# Mutations in an antibody Fv designed against a DUF6471 domain-containing protein

The target was a DUF6471 domain-containing protein from Pseudomonadota, possibly a single domain of it: MPTQTEWEMKAANLLKAELKRQGVTYAQLAECIGDKEVNVRNKLSRGKFSAAFFIQSLTAIGASTVHLG

The starting Fv, numbered sequentially along each chain, was: VH: EVQLVESGGGVVQPGGSLRLSCVASGFTFSDYHMNWVRQAPGKGLEWVAFVWRDGSNKYYAESVRGRFTISRDDSKNTVFLQMDSLRPEDTAIYYCAKALSLEGTLLGPLQFDHWGQGTLVTVSS VL: QSALTQPASVSGSPGQSITISCTGTSSDVENLLGVSWYRQHPGEAPKAIIFDVSRRASGISNRFSGSKFGNTASLTISGLQAEDEADYYCAAAVNIRRLLFGGGTKVTVL

Backbone model:
Amino acid sequence: MPTQTEWEMKAANLLKAELKRQGVTYAQLAECIGDKEVNVRNKLSRGKFSAAFFIQSLTAIGASTVHLG
Amino acid sequence: EVQLVESGGGVVQPGGSLRLSCVASGFTFSDYHMNWVRQAPGKGLEWVAFVWRDGSNKYYAESVRGRFTISRDDSKNTVFLQMDSLRPEDTAIYYCAKALSLEGTLLGPLQFDHWGQGTLVTVSS
Amino acid sequence: QSALTQPASVSGSPGQSITISCTGTSSDVENLLGVSWYRQHPGEAPKAIIFDVSRRASGISNRFSGSKFGNTASLTISGLQAEDEADYYCAAAVNIRRLLFGGGTKVTVL
């Protein structure tokens, strides 16, 4: 059974993959959602973010689907 | 005082090209994203193009993608719109628009705190 | 059909309040992101009124207020004055790559 940390990193990796596909940097994501780059970097490094942050980030960069694999 | 002054509009035949310029002053140009918005005669506003402050990513309305190119030259405080393969439906006043400061604002890059006076592009035979 | 729907016109008498609606009408506009409002007097460039749903632009009177409920944003002008007669446009992003404008609302002061 995956640990909580493994689930958190999966969520971070899904968002990171979409940022890479879209050509969007962490600084650019921060500007899209009205956050600071350091906050975005910390959230994606640790996988510790809300579902709301995840959905807002994907929506702002134009991702309509996420494949869970 | 923030000022945005567009130029380069004129009359051109279908299939022709024009290059618009927008010279900025009164703010640190390199800190802000820039946009173009157009308004056909007697019609509403239509977003056209966007460029990040560092010139990296550029986005276009579907109606102009592949025909128009936005660019910026920070040494001249200028944003450009290269318009190729012009069509009659591109006839409009073209405004350049300065994006908001991004702190604490959702999608601030697509919200505009200052607009230029516009430059008229007429595409007709 | 326009993705952001505004009434074509709204009118009021001096001193009254009026409200202009802006409604997303397609699945592409499920949430109105970063709603902003612009005023355009005849023959002039647009001028910013409201950012981010409810934040007034610099120099804009507190007679102007903005709000959003669900897929509808609203601009309210209280204490209507003659200089408020203009065209008003809402704007909202689908995402960072696509900004939509409403069709515009002509405000008439009677």

All structures were modelled, and every effect on binding is a prediction drawn from them rather than a measurement.

1. The first candidate carried VL I96L in CDR-L3. The isoleucine had packed against target C32 and formed a backbone hydrogen bond with target A60. Given this mutation, the model expected greatly diminished binding, and the starting design remained the reference. The candidate could not be placed reliably on the target. Since the two residues are isomers, the position was probably sensitive to side-chain shape.

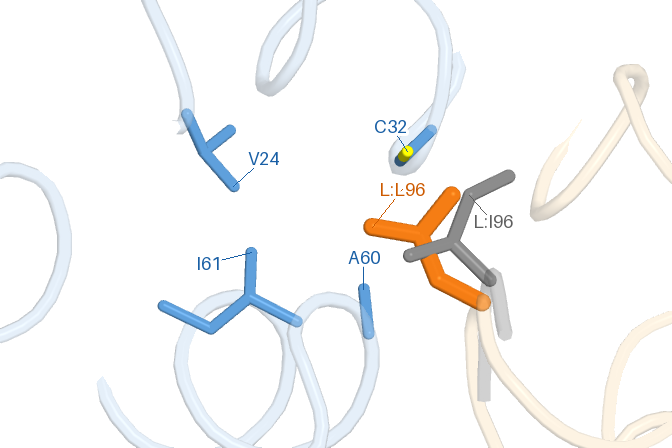
VL I96L beside target V24, C32, A60 and I61, with the old side chain gray, the new one orange and target residues blue. In every panel, a dashed line is a polar contact in that particular model; the text goes by what most predictions agree on, which may be fewer bonds.

2. This candidate combined VH S56F in CDR-H2 with G104A and G108K in CDR-H3. S56 had hydrogen-bonded to target Q28, while the glycines grazed target G34 and E31, respectively. Predicted binding deteriorated sharply against the reference, and no dependable pose emerged. Removing a hydroxyl and enlarging two flexible glycines could each have contributed.

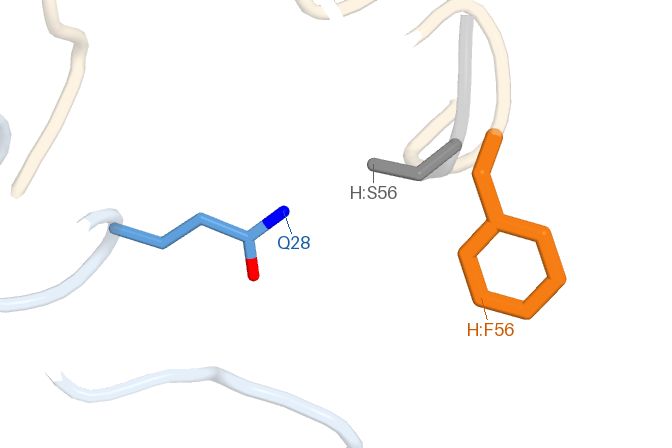
VH S56F near target Q28, with the candidate laid onto the reference pose.

3. VH L107M altered a CDR-H3 residue that packed on target C32 and hydrogen-bonded to it backbone to backbone. According to the prediction, the mutation made the Fv better at holding the target, and the candidate became the reference. Methionine kept both interactions and also reached target A60, although VH L106 lost its packing on target Q56. The longer, unbranched side chain probably fitted the space between these helical residues more fully.

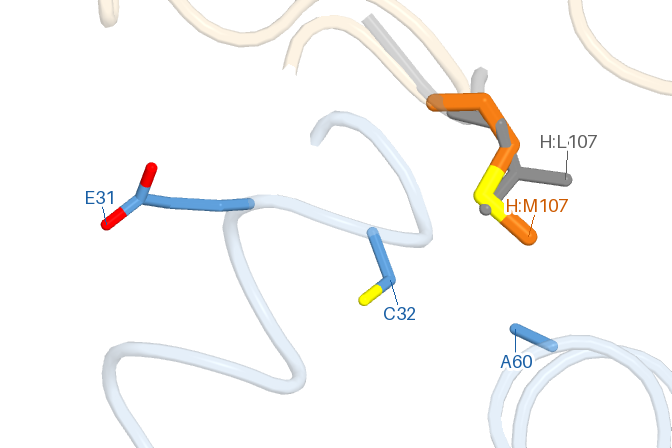
VH L107M with target E31, C32 and A60.

4. VH H33R replaced the CDR-H1 histidine that hydrogen-bonded to target E31. Put simply, the Fv was predicted to stick far less tightly, and the mutation was dropped. No reliable complex was obtained. Arginine can pair with glutamate, but its length may have been hard to accommodate here.

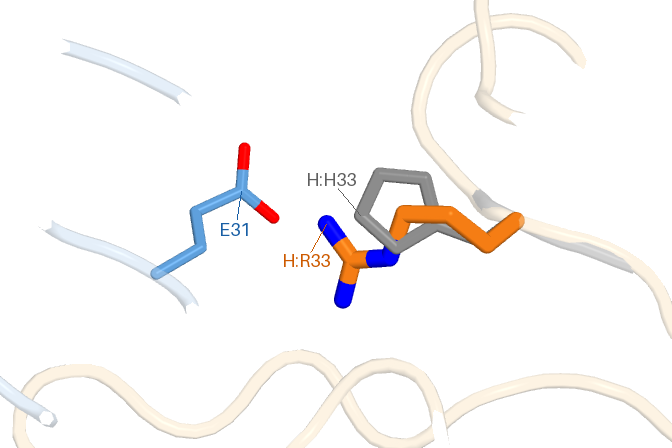
VH H33R near target E31, with the candidate laid onto the reference pose.

5. VH Y59E in CDR-H2 was paired with VH L106F in CDR-H3. The tyrosine had brushed target V24, and the leucine had rested against target I33. The likely result was much worse binding, so the reference stood. VH E59 made no lasting contact, whereas F106 packed on target I33, Q56 and A60, and further contacts appeared with target C32, G34 and T59. However, VH S56 and N57 lost their hydrogen bonds to target Q28, and N57 also lost the backbone of target G23. The extra packing may have come at the expense of CDR-H2.

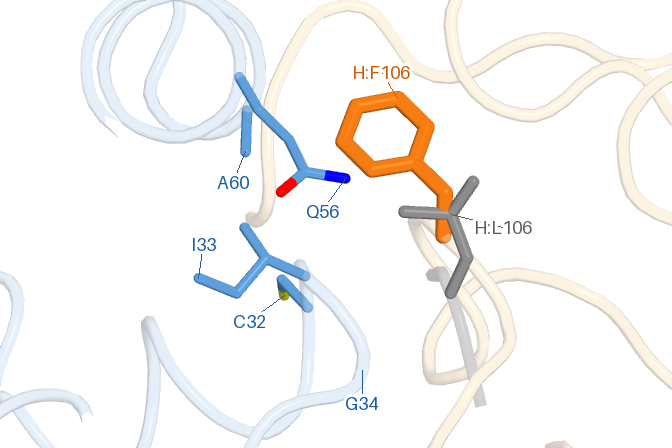
VH L106F among target C32, I33, G34, Q56 and A60.

6. VH L106F, M107L and L110F were introduced together in CDR-H3. L106 had contacted target I33, M107 had engaged target C32 and A60, and L110 had no persistent contact. The model suggested far lower affinity than the reference and gave no trustworthy pose. The candidate surrendered the favorable methionine, and two added rings may have crowded the loop.

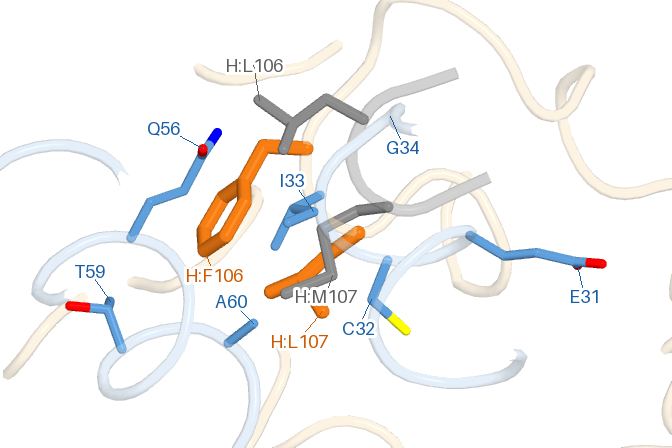
VH L106F and M107L with target E31, C32, I33, G34, Q56, T59 and A60.

7. VH N57L changed a CDR-H2 residue that hydrogen-bonded to target Q28 and the backbone of target G23. Given this mutation, the model expected essentially unaltered binding, and the reference was kept. Leucine packed against target Q28 instead, while VH W52 lost contact with target C32 and VH P109 with target E31. The asparagine's hydrogen bonds thus seemed replaceable by nonpolar packing.

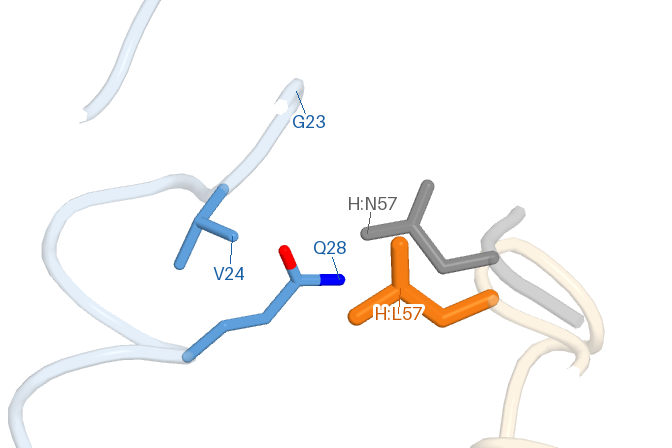
VH N57L beside target G23, V24 and Q28.

8. VH N57H tested another replacement for the asparagine that linked target G23 and Q28. Predicted binding fell steeply, and asparagine was retained. Histidine both hydrogen-bonded to and packed on target Q28. VH Y59 took over a bond to Q28 from VH S56, VH W52 left target C32, and VH P109 and VL L33 gained packing on target C32 and T59, respectively. These contacts did not explain so large a decline, though a rigid ring may have been awkward here.

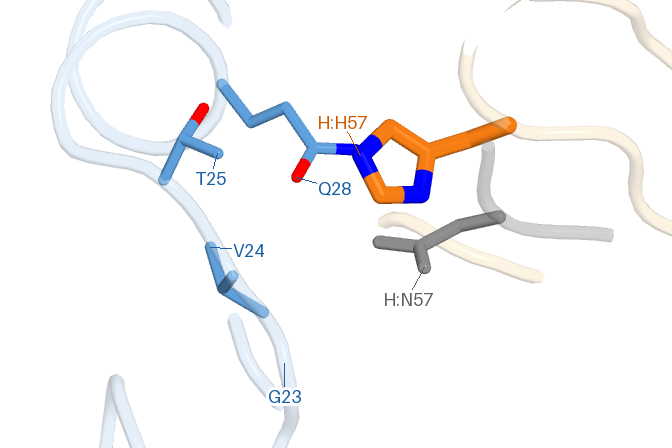
VH N57H beside target G23, V24, T25 and Q28.

9. This candidate carried VH W52N, VH P109R and VL R97D. In CDR-H2, W52 had covered target Q28, E31 and C32; in CDR-H3, P109 had lain against target E31; and in CDR-L3, R97 had hydrogen-bonded to target Q22 and the backbone of target I61. According to the prediction, the Fv became much worse at holding the target, and the mutations were discarded. No pose was reliable. One plausible cause was that aspartate cannot replace arginine as a hydrogen-bond donor, but the effects were not separable.

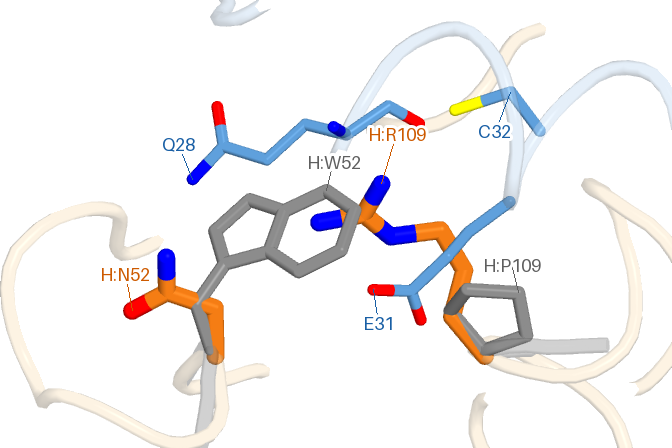
VH W52N and P109R near target Q28, E31 and C32, with the candidate laid onto the reference pose.

10. VH L106T accompanied VL I96M. The leucine had packed on target I33, while the isoleucine met target C32 and the backbone of target A60. Put simply, the Fv was predicted to stick more tightly, and this candidate became the reference. VL M96 kept the backbone bond and packed against target V24, C32, A60 and I61. VH T106 only skimmed target C32, I33, G34 and Q56, and VH W52 lost target C32. Flexible methionine may have suited this nonpolar patch where branched leucine had not, although neither mutation was tested alone.

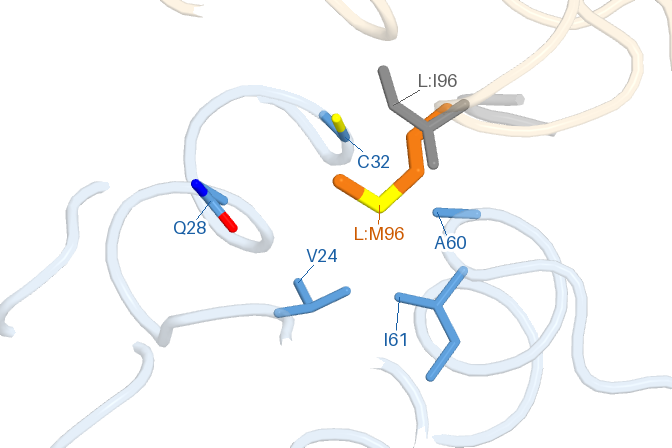
VL I96M among target V24, Q28, C32, A60 and I61.

11. VH H33S and P109F changed two neighbors of target E31, the first a hydrogen-bond partner and the second a packing contact. The likely result was no appreciable change in binding, and the reference stayed. Serine made no stable contact, but phenylalanine covered target E31 and C32. VH M107 gained a backbone bond to target E31, while VL M96 lost packing on target A60. Gains around the ring may have offset the missing histidine.

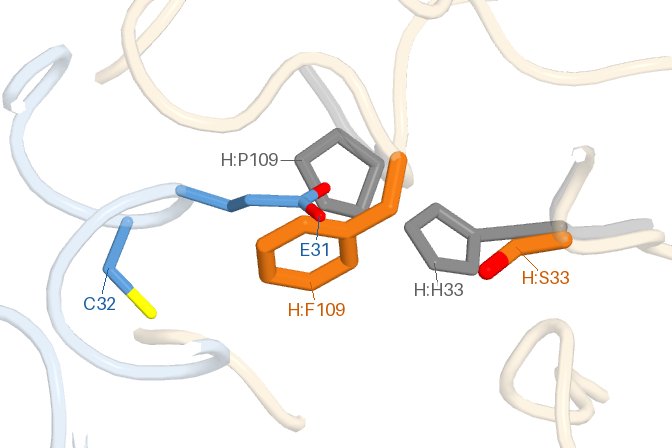
VH P109F and H33S with target E31 and C32.

12. VH S56T, T105S and M107L were all conservative mutations. S56 had bonded to target Q28, T105 in CDR-H3 had grazed target E31 and G34, and M107 had engaged target C32 and A60. The model suggested lower affinity, so none was kept. T56 scarcely reached target Q28, and L107 held target C32 but not A60. VH S105 gained a backbone bond to target G34, and VH W52 regained target C32. The decline was consistent with the earlier preference for methionine at VH 107.

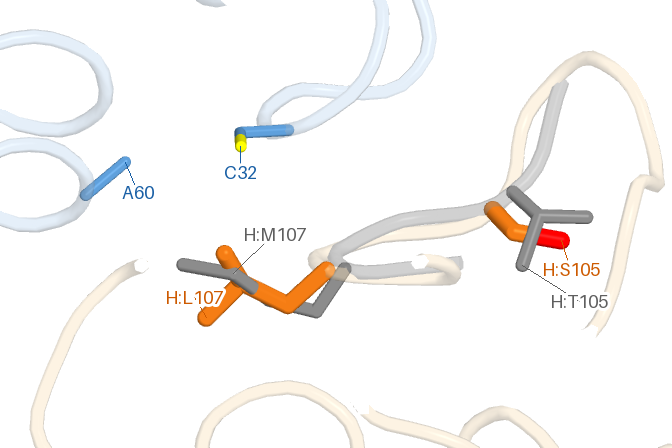
VH M107L and T105S, shown with target C32 and A60.

13. VH T106V was combined with VL L33F in CDR-L1 and VL R97S. The threonine had skimmed target C32, I33, G34 and Q56, the leucine had brushed target T59, and the arginine had bonded to target Q22 and I61. Given these mutations, the model expected diminished binding, leaving the reference in place. Valine remained peripheral, phenylalanine packed on target T59 and A60, and VL N95 gained target A60. Serine held no contact, so the lost arginine bonds probably outweighed the new packing.

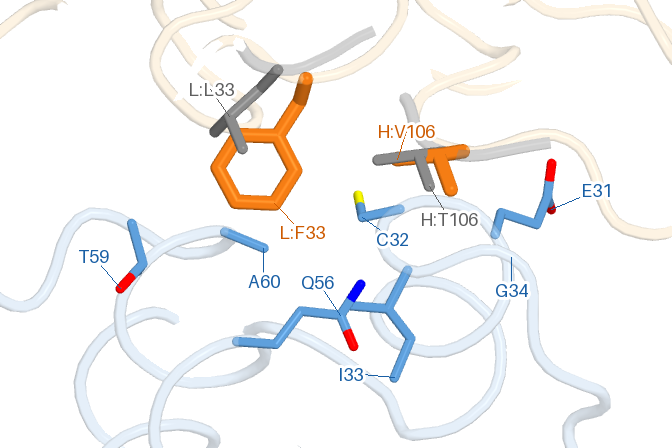
VH T106V and VL L33F with target E31, C32, I33, G34, Q56, T59 and A60.

14. This candidate carried VH N57Y, L102M and P109R. N57 had bonded to target G23 and Q28, L102 in CDR-H3 had no lasting contact, and P109 had packed on target E31. Predicted binding deteriorated greatly against the reference, with no credible pose. A ring at VH 57 and arginine at VH 109 had each appeared in poorly rated candidates before, so either could have been responsible.

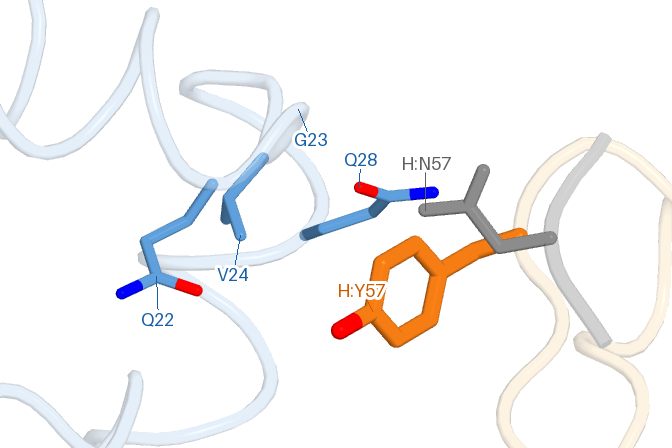
VH N57Y beside target Q22, G23, V24 and Q28.

15. VH N57D, L100I and P109F came next. N57 had linked target G23 and Q28, L100 in CDR-H3 had made no steady contact, and P109 had rested on target E31. According to the prediction, the Fv held the target better, and the candidate became the reference. D57 bonded to target Q28 only, I100 stayed out of contact, and F109 covered target E31 and C32. VH E103 formed a salt bridge with target K36, VH M107 added a backbone bond to target E31, and VL N31 packed on target T59. VH S56 lost its bond to target Q28, and VL M96 its packing on target A60. Phenylalanine, now with VH H33 intact, may have seated CDR-H3 better, but its contribution was not isolated.

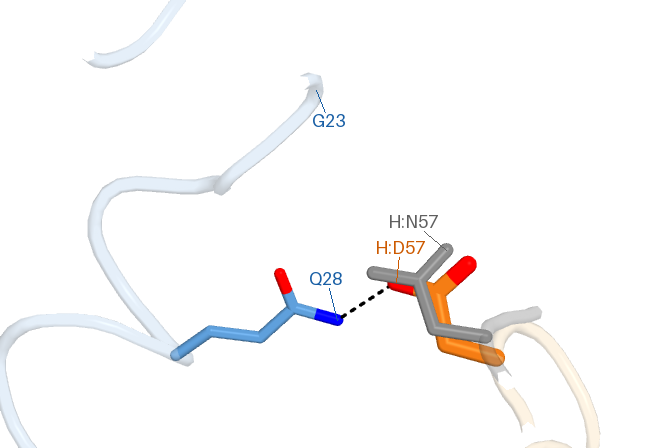
VH N57D with target G23 and Q28.

16. VH G108A was paired with VL R97L. The glycine had grazed target E31, while the arginine had hydrogen-bonded to target Q22 and to the backbones of Q22 and I61. Put simply, the Fv was predicted to stick much less tightly, and both mutations were dropped. Alanine still only grazed target E31, and leucine, whose side chain cannot donate hydrogen bonds, made no stable contact. VH H33 lost packing on target E31, and VH M107 lost its backbone bond there. Both sites may therefore have suffered.

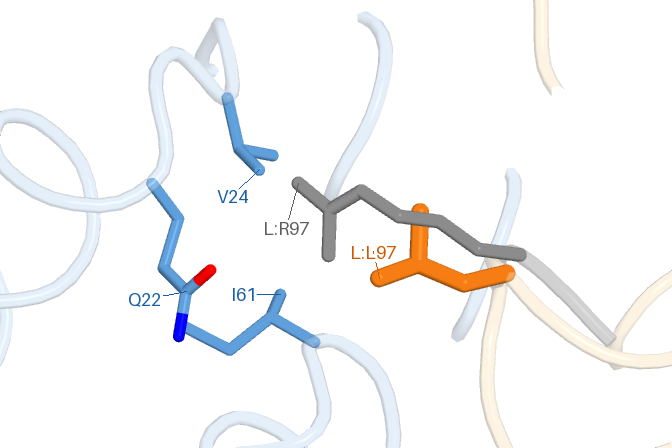
VL R97L near target Q22, V24 and I61.

17. VH G108Q and VL N95D altered the glycine beside target E31 and a CDR-L3 residue that packed on target G62. The likely result was worse binding, and the reference was retained. Q108 packed on target E31 while VH H33 lost its packing there, and D95 still contacted target G62. The glutamine may have displaced the histidine, or the new charge may have been unfavorable; the contacts did not settle this.

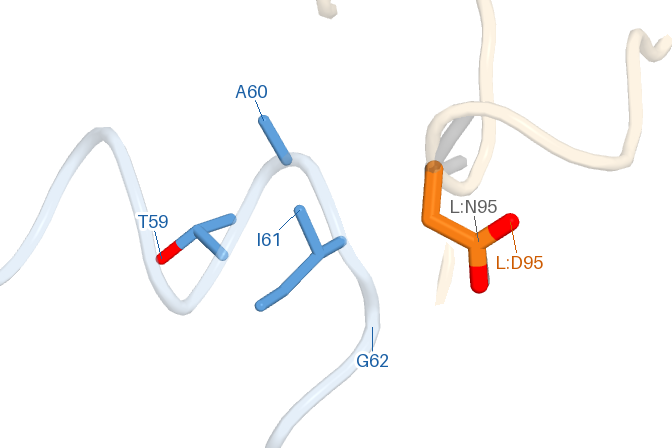
VL N95D with target T59, A60, I61 and G62.

18. VH W52R and R53K changed adjacent CDR-H2 residues. W52 had packed on target Q28 and E31, and R53 had formed a salt bridge with E31. The model suggested that affinity stayed about where it was, so the reference was kept. R52 took over the salt bridge, K53 only brushed target E31, and VH H33 lost its packing there. The glutamate apparently accepted a positive partner from either position.

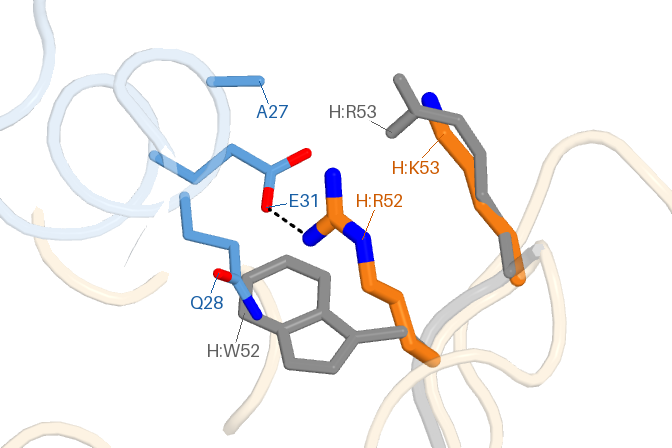
VH W52R and R53K with target A27, Q28 and E31.

The best design overall was candidate 15, carrying VH N57D, L100I, L106T, L107M and P109F with VL I96M. It had a confidently modelled interface and far better predicted binding than the start.

Its sequence was: VH: EVQLVESGGGVVQPGGSLRLSCVASGFTFSDYHMNWVRQAPGKGLEWVAFVWRDGSDKYYAESVRGRFTISRDDSKNTVFLQMDSLRPEDTAIYYCAKAISLEGTTMGFLQFDHWGQGTLVTVSS VL: QSALTQPASVSGSPGQSITISCTGTSSDVENLLGVSWYRQHPGEAPKAIIFDVSRRASGISNRFSGSKFGNTASLTISGLQAEDEADYYCAAAVNMRRLLFGGGTKVTVL

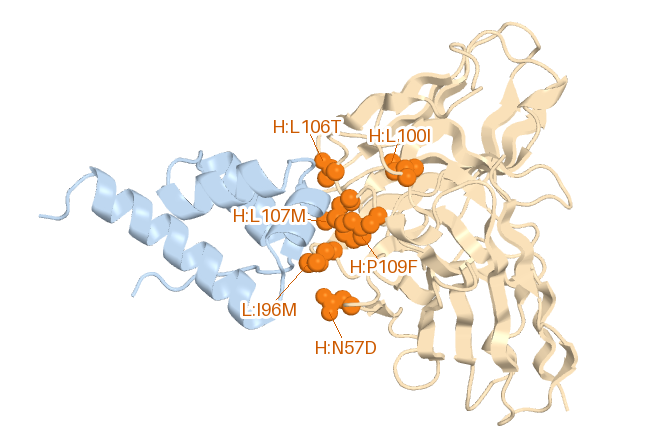
The final complex, with the target pale blue, the Fv pale orange and side chains that differ from the start as orange spheres.

The predictions favored nonpolar packing around target C32 and the neighboring V24, A60 and I61. Methionine suited VH 107 and, in combination, VL 96, with each also making backbone hydrogen bonds to the target. Phenylalanine at VH 109 extended this cover over target E31 and C32.

Polar partners surrounded that core. Target E31 was best served by VH H33 and an arginine at VH 53, or alternatively 52. Target Q28 accepted asparagine, aspartate or leucine at VH 57, and target K36 paired with VH E103. Target Q22 and I61 appeared to need the long donor side chain of VL R97, since every candidate lacking it was predicted to bind worse.

The predictions argued against leucine at VL 96 or VH 107, arginine at VH 33 and histidine at VH 57. Less certainly, because these came only in combinations, they disfavored tyrosine at VH 57, phenylalanine at VH 106, arginine at VH 109 and replacing VH G108. Added contacts alone did not ensure better predicted binding.